# Designing an antibody Fv against ribosomal protein bL21

The target is bacterial large ribosomal subunit protein bL21: MYAVVETGGKQYRVQEGDSLVVERLDAPADGEVALERVLLVADGETCKVGTPVVDGARVVARVEKHLRGPKVTVFTYKAKKNQHRKLGHRQELTRLRIEKIEG

The starting Fv is: VH: QVQLQQSGPRLVRPSQTLSLTCAISGDSVTNKGSAWSWIRQSPSRGLEWLGRTYFSSRRLDDYAVSVKSRITVNPDTSRNQFTLQLNSVTPEDTALYYCARGHSDDEEDPKPIDYWGQGTLVTVSS VL: QSALTQPASVSGSPGQSITISCTGTSSDVGLLYYVSWYQQHPDKAPKVLLYEVDTRASGVSSRFSGSKSGNTASLTISGLQAEDQADYHCSSDKLFLRVVFGGGTKLTVL

Here is the predicted structure of the unmutated complex.
Amino acid sequence: MYAVVETGGKQYRVQEGDSLVVERLDAPADGEVALERVLLVADGETCKVGTPVVDGARVVARVEKHLRGPKVTVFTYKAKKNQHRKLGHRQELTRLRIEKIEG
Amino acid sequence: QVQLQQSGPRLVRPSQTLSLTCAISGDSVTNKGSAWSWIRQSPSRGLEWLGRTYFSSRRLDDYAVSVKSRITVNPDTSRNQFTLQLNSVTPEDTALYYCARGHSDDEEDPKPIDYWGQGTLVTVSS
Amino acid sequence: QSALTQPASVSGSPGQSITISCTGTSSDVGLLYYVSWYQQHPDKAPKVLLYEVDTRASGVSSRFSGSKSGNTASLTISGLQAEDQADYHCSSDKLFLRVVFGGGTKLTVL
């Protein structure tokens, strides 16, 4: 059994027991969250496809930790100084444990 | 100054459990800035990270896909150590085993694996 | 099989510059964000040279530098010296999920 969920503008194929890293969610570490934008649920021979989401489906996950992604280098141009400035940016992320696919 | 001292058997028979211990000085196994790894090395596979244990809000463990079904890495807070258990070994598990320290802080950049034990050559043979 | 590919061997003469590559798969774009490089002399544990692609570890000579382009990270050793003869390993920590090592590269200094 697996599901395809959408969170943070990205899609993920998940099974129960998977660990997965997504855009930061507003929940404490060791807290439970539900991913409710479920685009597909496949259970053996059965497949429910959302239009755009599967009604009544959700994926229950537990927050393992929050983390920051890799530093992304952003160049900015300052015309009057005629130089390039290197700016660091880090994506805020959450690592989840998939506990249950409902629906 | 962090030091890692390994101990454990050098010969293990097939189907048995390989168990190794890594004693830590200069840091704590419960330090929330550190992650405690086992890595092995063989001529055919090179360096292979096996898994780690560390503390965040609670204890977390990460394992390589290739050994996930057979491996456990356990902290021992009372002795300031961590252990490797690798079940159901075969001759393909013959390797030089290292324990090592890496970084686990959620809010910091990952740091390299900066301290390594001396290595333990483990042979799996009848 | 490693997700990070390195050449099996490279060689150079004293004073030359050499480059060792570490290539991830195109389908795993995040694999090269946290690249580290390790030097390993015979019968010794690996020692970190670089991390985060291009940051030198404390005490590492400026002759060692790193870069990344696309799915390839590179270690460059300038002014090659006899003591640089060793094995070199790349690694990545895939978003704190797991660590992956390359197959290793043997550098011979002739």
């Amino acid at each position: 059994m697996y599901a395809v969920v959408e969170t943070g503008g990205k899609q993920y194929r998940v099974q129960e027991g998977d660990s997965l890293v997504v855009e930061r969610l507003d929940a404490p570490a060791d807290g439970e969250v539900a991913l409710e934008r479920v685009l597909l649920v496949a259970d053996g021979e059965t497949c429910k496809v959302g239009t755009p989401v599967v009604d009544g489906a959700r994926v229950v996950a537990r927050v393992e930790k929050h983390l920051r992604g890799p530093k992304v280098t952003v160049f900015t141009y300052k015309a009057k100084k005629n130089q390039h400035r290197k700016l660091g940016h880090r994506q805020e992320l959450t690592r989840l444990r998939i506990e249950k696919i409902e629906g | 100054q962090v030091q890692l001292q390994q101990s454990g058997p050098r010969l293990v028979r097939p189907s048995q459990t390989l168990s190794l211990t890594c004693a830590i000085s200069g840091d704590s196994v419960t330090n929330k800035g550190s992650a405690w790894s086992w890595i092995r090395q063989s001529p055919s596979r090179g360096l292979e990270w096996l898994g780690r244990t560390y503390f965040s809000s609670r204890r977390l463990d990460d394992y390589a896909v290739s050994v996930k079904s057979r491996i456990t890495v356990n902290p021992d807070t009372s002795r300031n150590q961590f252990t490797l258990q690798l079940n159901s070994v075969t001759p393909e598990d013959t390797a030089l085993y290292y324990c090592a320290r890496g970084h686990s802080d959620d809010e910091e950049d990952p740091k390299p694996i900066d301290y390594w034990g001396q290595g333990t050559l483990v042979t799996v043979s009848s | 099989q490693s997700a990070l590919t390195q050449p099996a061997s490279v060689s150079g003469s004293p004073g030359q510059s050499i480059t060792i590559s570490c290539t991830g798969t195109s389908s795993d774009v995040g694999l090269l964000y946290y690249v580290s490089w390790y030097q390993q002399h015979p019968d010794k544990a690996p020692k970190v040279l670089l991390y985060e692609v291009d940051t030198r570890a404390s005490g590492v000579s400026s002759r060692f530098s790193g870069s990344k382009s696309g799915n390839t990270a590179s270690l460059t050793i300038s002014g090659l010296q006899a003591e640089d003869q060793a094995d070199y390993h790349c690694s990545s920590d895939k978003l704190f999920l797991r660590v992956v090592f390359g197959g290793g590269t043997k550098l011979t200094v002739l």

The site combines basic side chains (K65, R68, R90, R95, R97), acidic ones (D30, E64) and nonpolar ones (V21, L67, P70) on strands and loops. Binder residues carry VH or VL, and unprefixed residues are the target's. Numbering runs sequentially along each chain. All structures and binding effects here are computed, not measured.

## Round 1

The VH R58E/L60D/D61T variant is predicted to bind far less avidly than the starting design, our first baseline. No reliable pose emerges. Originally, VH R58 forms a salt bridge with D30 and VH L60 rests against E64, so the new acids plausibly meet repulsion.

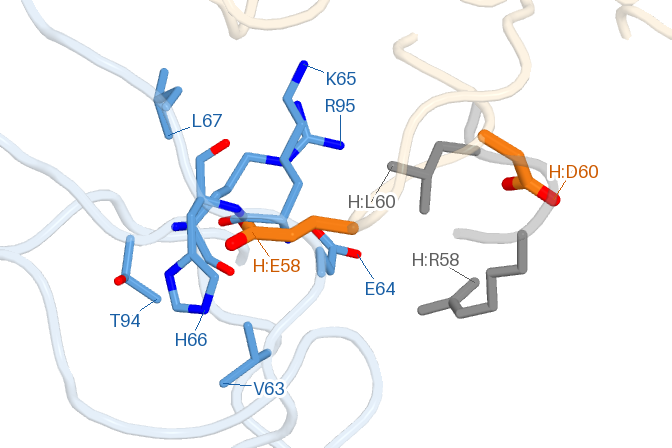
VH R58E/L60D overlaid on the earlier pose near target E64 and K65, with old side chains gray, new ones orange and target residues blue. These views use one predicted model apiece and draw its polar contacts as dashes; the text follows the consensus of the predictions, so the two can differ.

## Round 2

VH L60E with VL F96K probably leaves the Fv binding less tightly. The variant cannot be placed with confidence, but it may suffer from an acid beside E64 and a charge replacing the ring that covers L67.

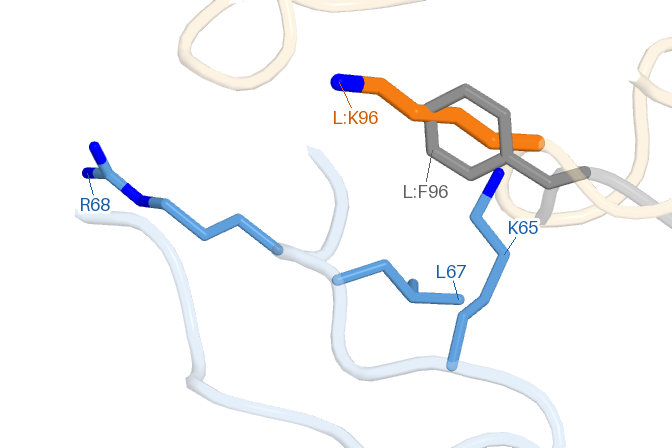
VL F96K near target K65, L67 and R68.

## Round 3

With VH L60D and VL L97E, predicted affinity falls sharply, and the pose is uncertain. In the baseline, VL L97 lies against V21 and R95. Glutamate could suit the arginine but hardly the valine, while VH D60 again risks repelling E64.

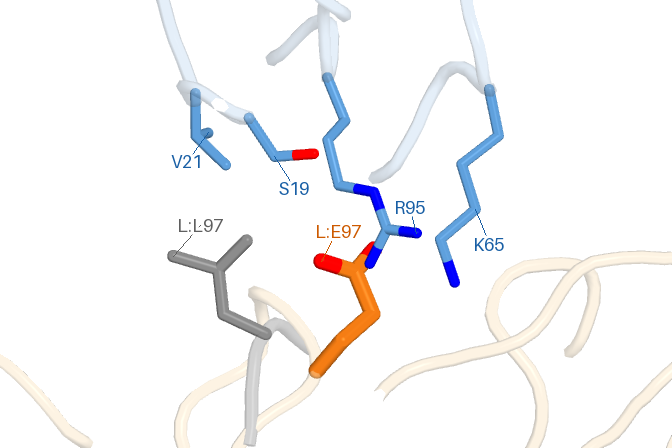
VL L97E overlaid on the earlier pose near target S19, V21 and R95.

## Round 4

Modelled binding after VH S56Y/L60K and VL F96M is on par with the baseline, which stays. VH Y56 packs against K65, which serine only grazed, and VH K60 trades packing on E64 for a hydrogen bond to its backbone and a salt bridge with D30. VL M96 preserves the L67 contact. Added contacts need not add up to a gain.

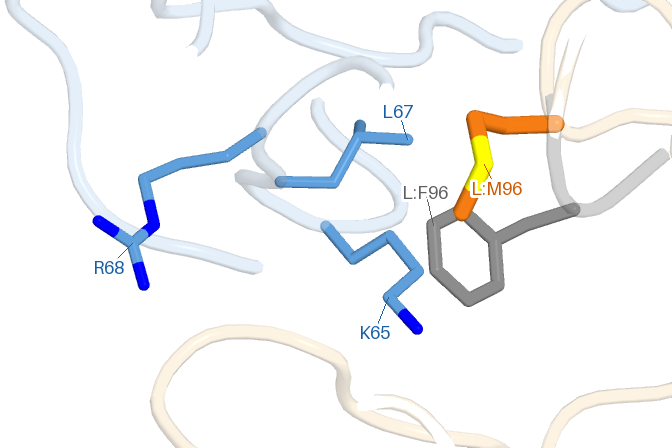
VL F96M near target L67 and R68.

## Round 5

For VH L60N/D106E with VL F96G, the affinity forecast is a steep decline. The mutations alter side chains that meet E64, K65 and L67, respectively, but without a dependable pose the cause remains open.

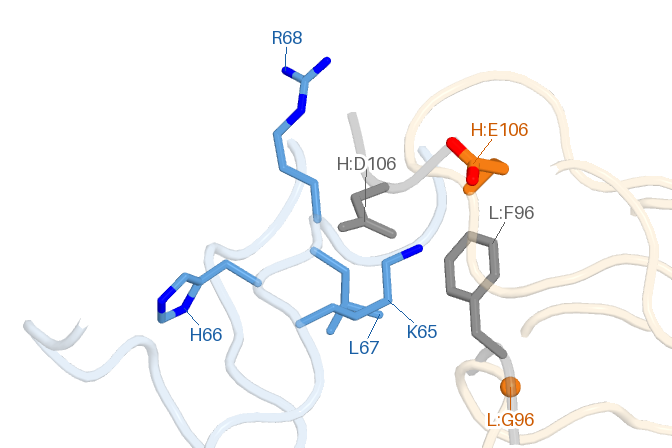
VH D106E and VL F96G near target K65 to R68.

## Round 6

The VH Y54W/E107P/E108R variant is expected to bind more avidly, and becomes the baseline. The pose shifts. VH W54 packs against K65, where tyrosine made a hydrogen bond, and the backbone bond from VH position 107 moves from R68 to K65.

Whereas VH E108 had no steady partner, VH R108 lies along L67 and R68, bonds backbone to backbone with R68 and forms a salt bridge with E92. VH D106 and VH D109 also pair with R68, perhaps offsetting the positive charge now beside it. No mutation can be credited alone.

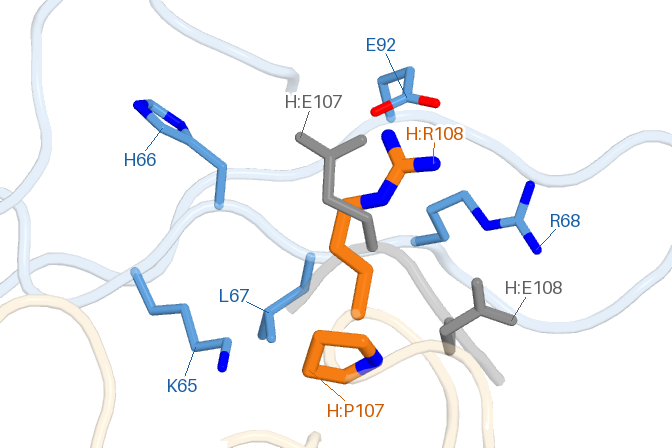
VH E107P/E108R near target K65, R68 and E92, with the old binder overlaid on the new pose.

## Round 7

VH P107E with VL Y34T/K94D is predicted to leave binding much looser. No trustworthy pose results. Removing the VL Y34 ring from P70 may matter, as may losing proline's restraint on CDR-H3.

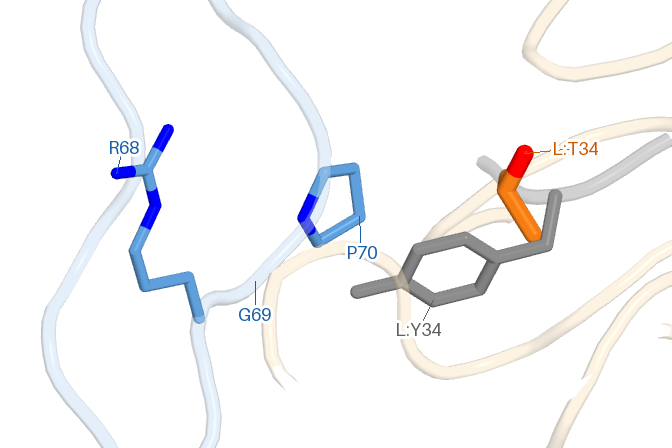
VL Y34T near target R68, G69 and P70.

## Round 8

With VH L60I/D61W/K111F, computed affinity rises, and all three mutations carry forward. VH I60 keeps the packing against E64. VH W61 lies on R97 and hydrogen-bonds to it through the backbone, where aspartate had no lasting contact. VH F111 removes a positive charge near K65. New packing and reduced repulsion plausibly outweigh the losses, which include the VH R108 salt bridge with E92.

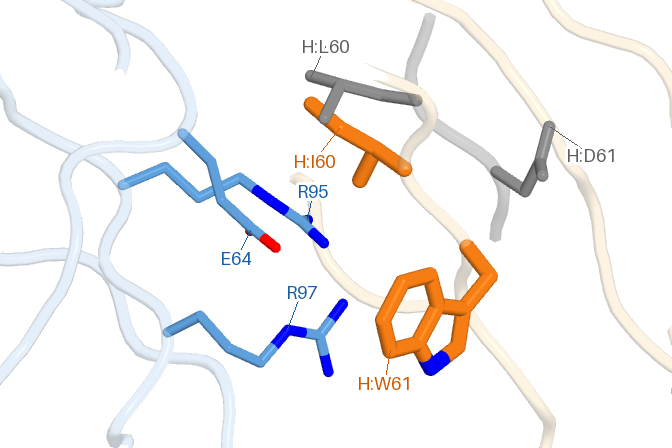
VH L60I/D61W near target E64, R95 and R97.

## Round 9

Predicted binding after VH R58G and VL Y33R/L97F is far worse than the baseline's. VH G58 gives up the D30 salt bridge. VL F97 touches S19 and V21 but loses leucine's contact with L20, while VL R33 still meets P70. Either loss could contribute.

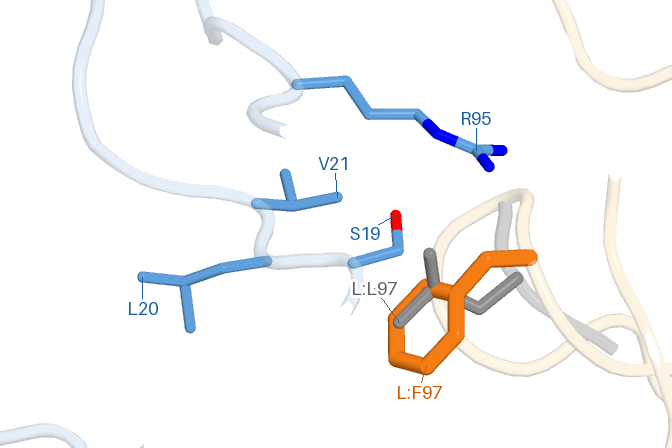
VL L97F near target S19, L20 and V21.

## Round 10

For VH S56G/D109L with VL Y33F, the prediction is a large drop in affinity, with no settled pose. In the baseline, VH D109 pairs with R68 and R90, and VH S56 hydrogen-bonds to the E64 backbone. Their replacements lack the polar groups for this, a likely cost.

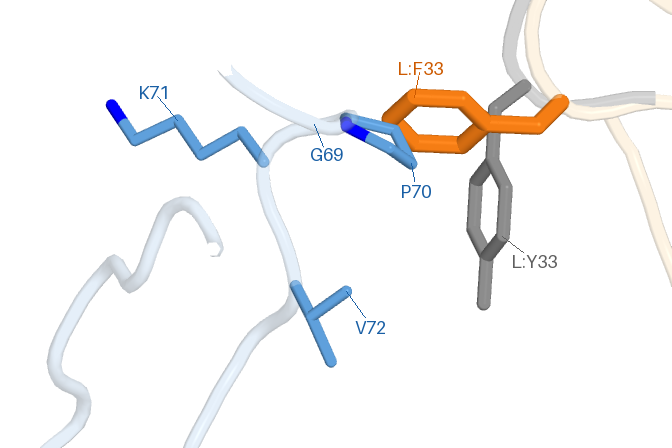
VL Y33F overlaid on the earlier pose near target P70 and V72.

## Round 11

The variant combining VH S56R/P107E and VL Y34F is expected to bind less avidly. VH R56 exchanges the E64 backbone bond for a potentially repulsive position near K65, and VL F34 loses tyrosine's packing on P70. VH E107 keeps the backbone bond to K65, but VH W61 no longer packs against R97.

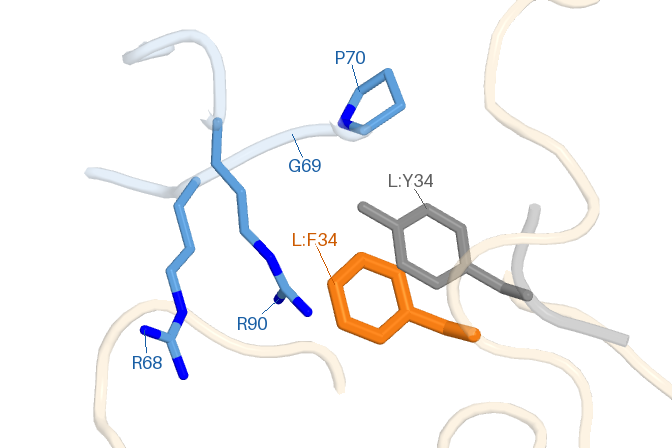
VL Y34F near target R68, P70 and R90.

## Round 12

VH R108K with VL L95F/F96R leaves modelled binding much weaker. VH K108 still lies against R68 but loses the backbone pairing. VL R96 retains the L67 contact while bringing positive charge near R90, and VL F95, like leucine, only brushes V21. The lost bond and added repulsion are plausible causes.

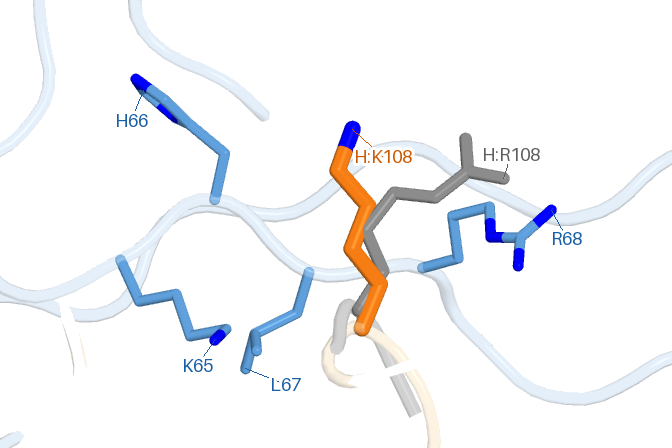
VH R108K near target L67 and R68.

## Round 13

With VH S57R/R108W, predicted affinity roughly matches the baseline, which is retained. VH R57 packs against A29 and D30, which serine scarcely reached. VH W108 spreads over H66, L67 and R68 without arginine's backbone bond. Broader packing may compensate for that loss and for vanished salt bridges to R68.

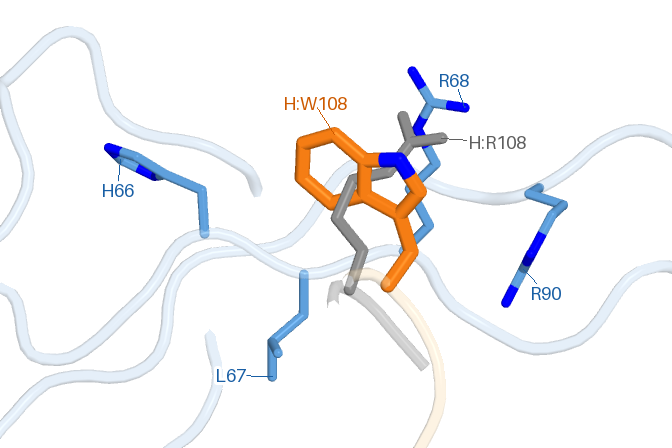
VH R108W near target H66, L67 and R68.

## Round 14

Computed binding after VL Y33W/L95P is worse than the baseline's. VL W33 still rests on P70, and VL P95 remains at the fringe of V21. The contacts do not explain the decline.

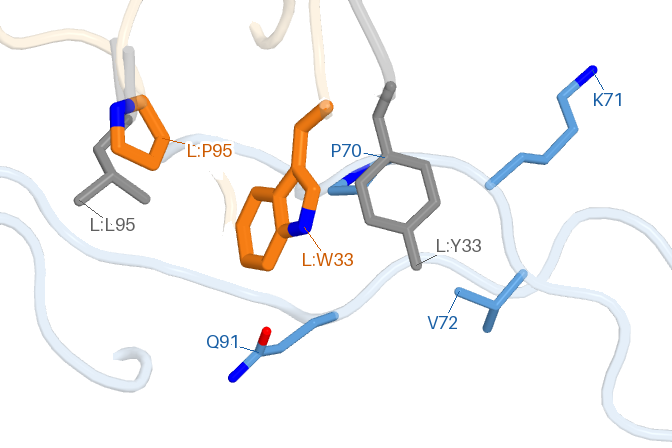
VL Y33W/L95P near target P70, V72 and Q91.

## Round 15

For VH G33L with VL F96G, the affinity prediction is an improvement, and both mutations join the baseline. VH position 33 makes no stable target contact before or after. VL G96 loses the packing on L67 but keeps the backbone bond to R95, while VL L95 settles against V21.

Glycine may let the loop adjust, although the contacts give no clear explanation. VL F96G also appears in the poorly faring variant of round 5, so the surrounding sequence matters when judging a mutation.

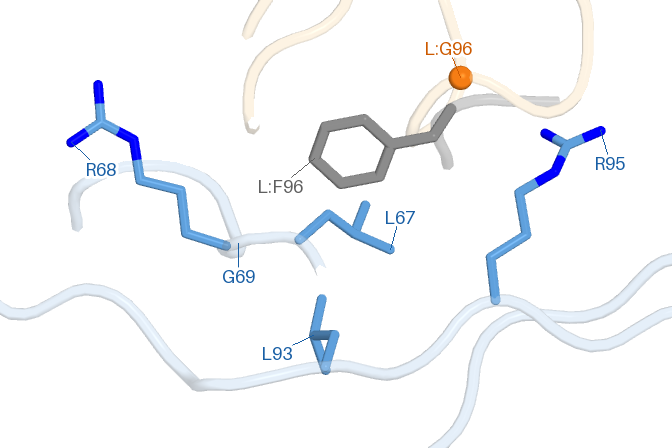
VL F96G near target L67 and R95.

## Round 16

The VH S57F/I60K/R108F variant is predicted to bind far less avidly. Locally, little looks amiss: VH F57 packs against D30, VH K60 adds a salt bridge to it, and VH F108 keeps the R68 backbone pairing. The cost may lie elsewhere, since VH S56 and VH P107 lose their hydrogen bonds to E64 and K65, and VH D109 loses its salt bridge with R68.

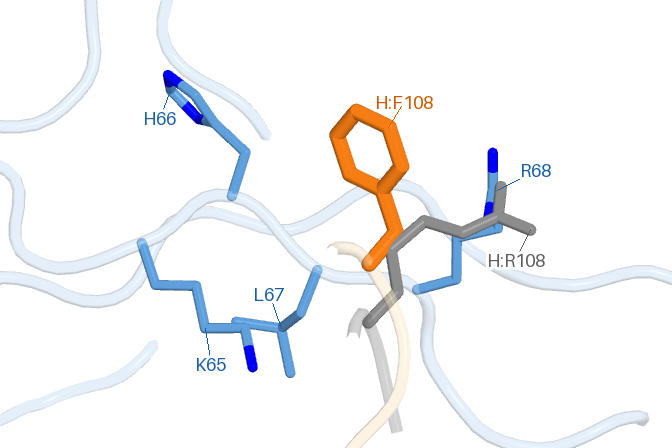
VH R108F near target H66, L67 and R68.

## What this target wants

The best design comes from round 15 and carries VH G33L/Y54W/L60I/D61W/E107P/E108R/K111F and VL F96G. It is predicted to bind far better than the start, with moderate confidence in its interface.

Its sequence is: VH: QVQLQQSGPRLVRPSQTLSLTCAISGDSVTNKLSAWSWIRQSPSRGLEWLGRTWFSSRRIWDYAVSVKSRITVNPDTSRNQFTLQLNSVTPEDTALYYCARGHSDDPRDPFPIDYWGQGTLVTVSS VL: QSALTQPASVSGSPGQSITISCTGTSSDVGLLYYVSWYQQHPDKAPKVLLYEVDTRASGVSSRFSGSKSGNTASLTISGLQAEDQADYHCSSDKLGLRVVFGGGTKLTVL

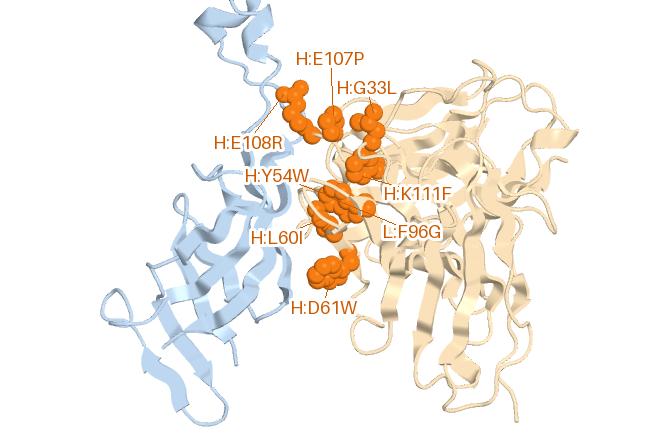
The final complex, with the target pale blue, the binder pale orange and side chains changed from the start as orange spheres.

Because mutations come in groups, preferences at single positions are inferences. The predictions favor matched charges: acidic VH D106 and VH D109 against R68, VH D62 against R95, and basic VH R58 against D30. They also favor keeping the hydrogen bonds involving backbone atoms that link VH S56 to E64, VH P107 to K65, VH R108 to R68 and VL G96 to R95.

For packing, they favor large aromatics at VH W54 and VH W61, lying on the long side chains of K65, R95 and R97. Aliphatic residues suit VH I60 beside E64 and VL L95 and VL L97 beside V21, while tyrosines VL Y33 and VL Y34 suit P70.

The predictions disfavor acids at VH 60, positive charge at VL 96, and new contacts gained at the expense of the polar network along target E64 to R68.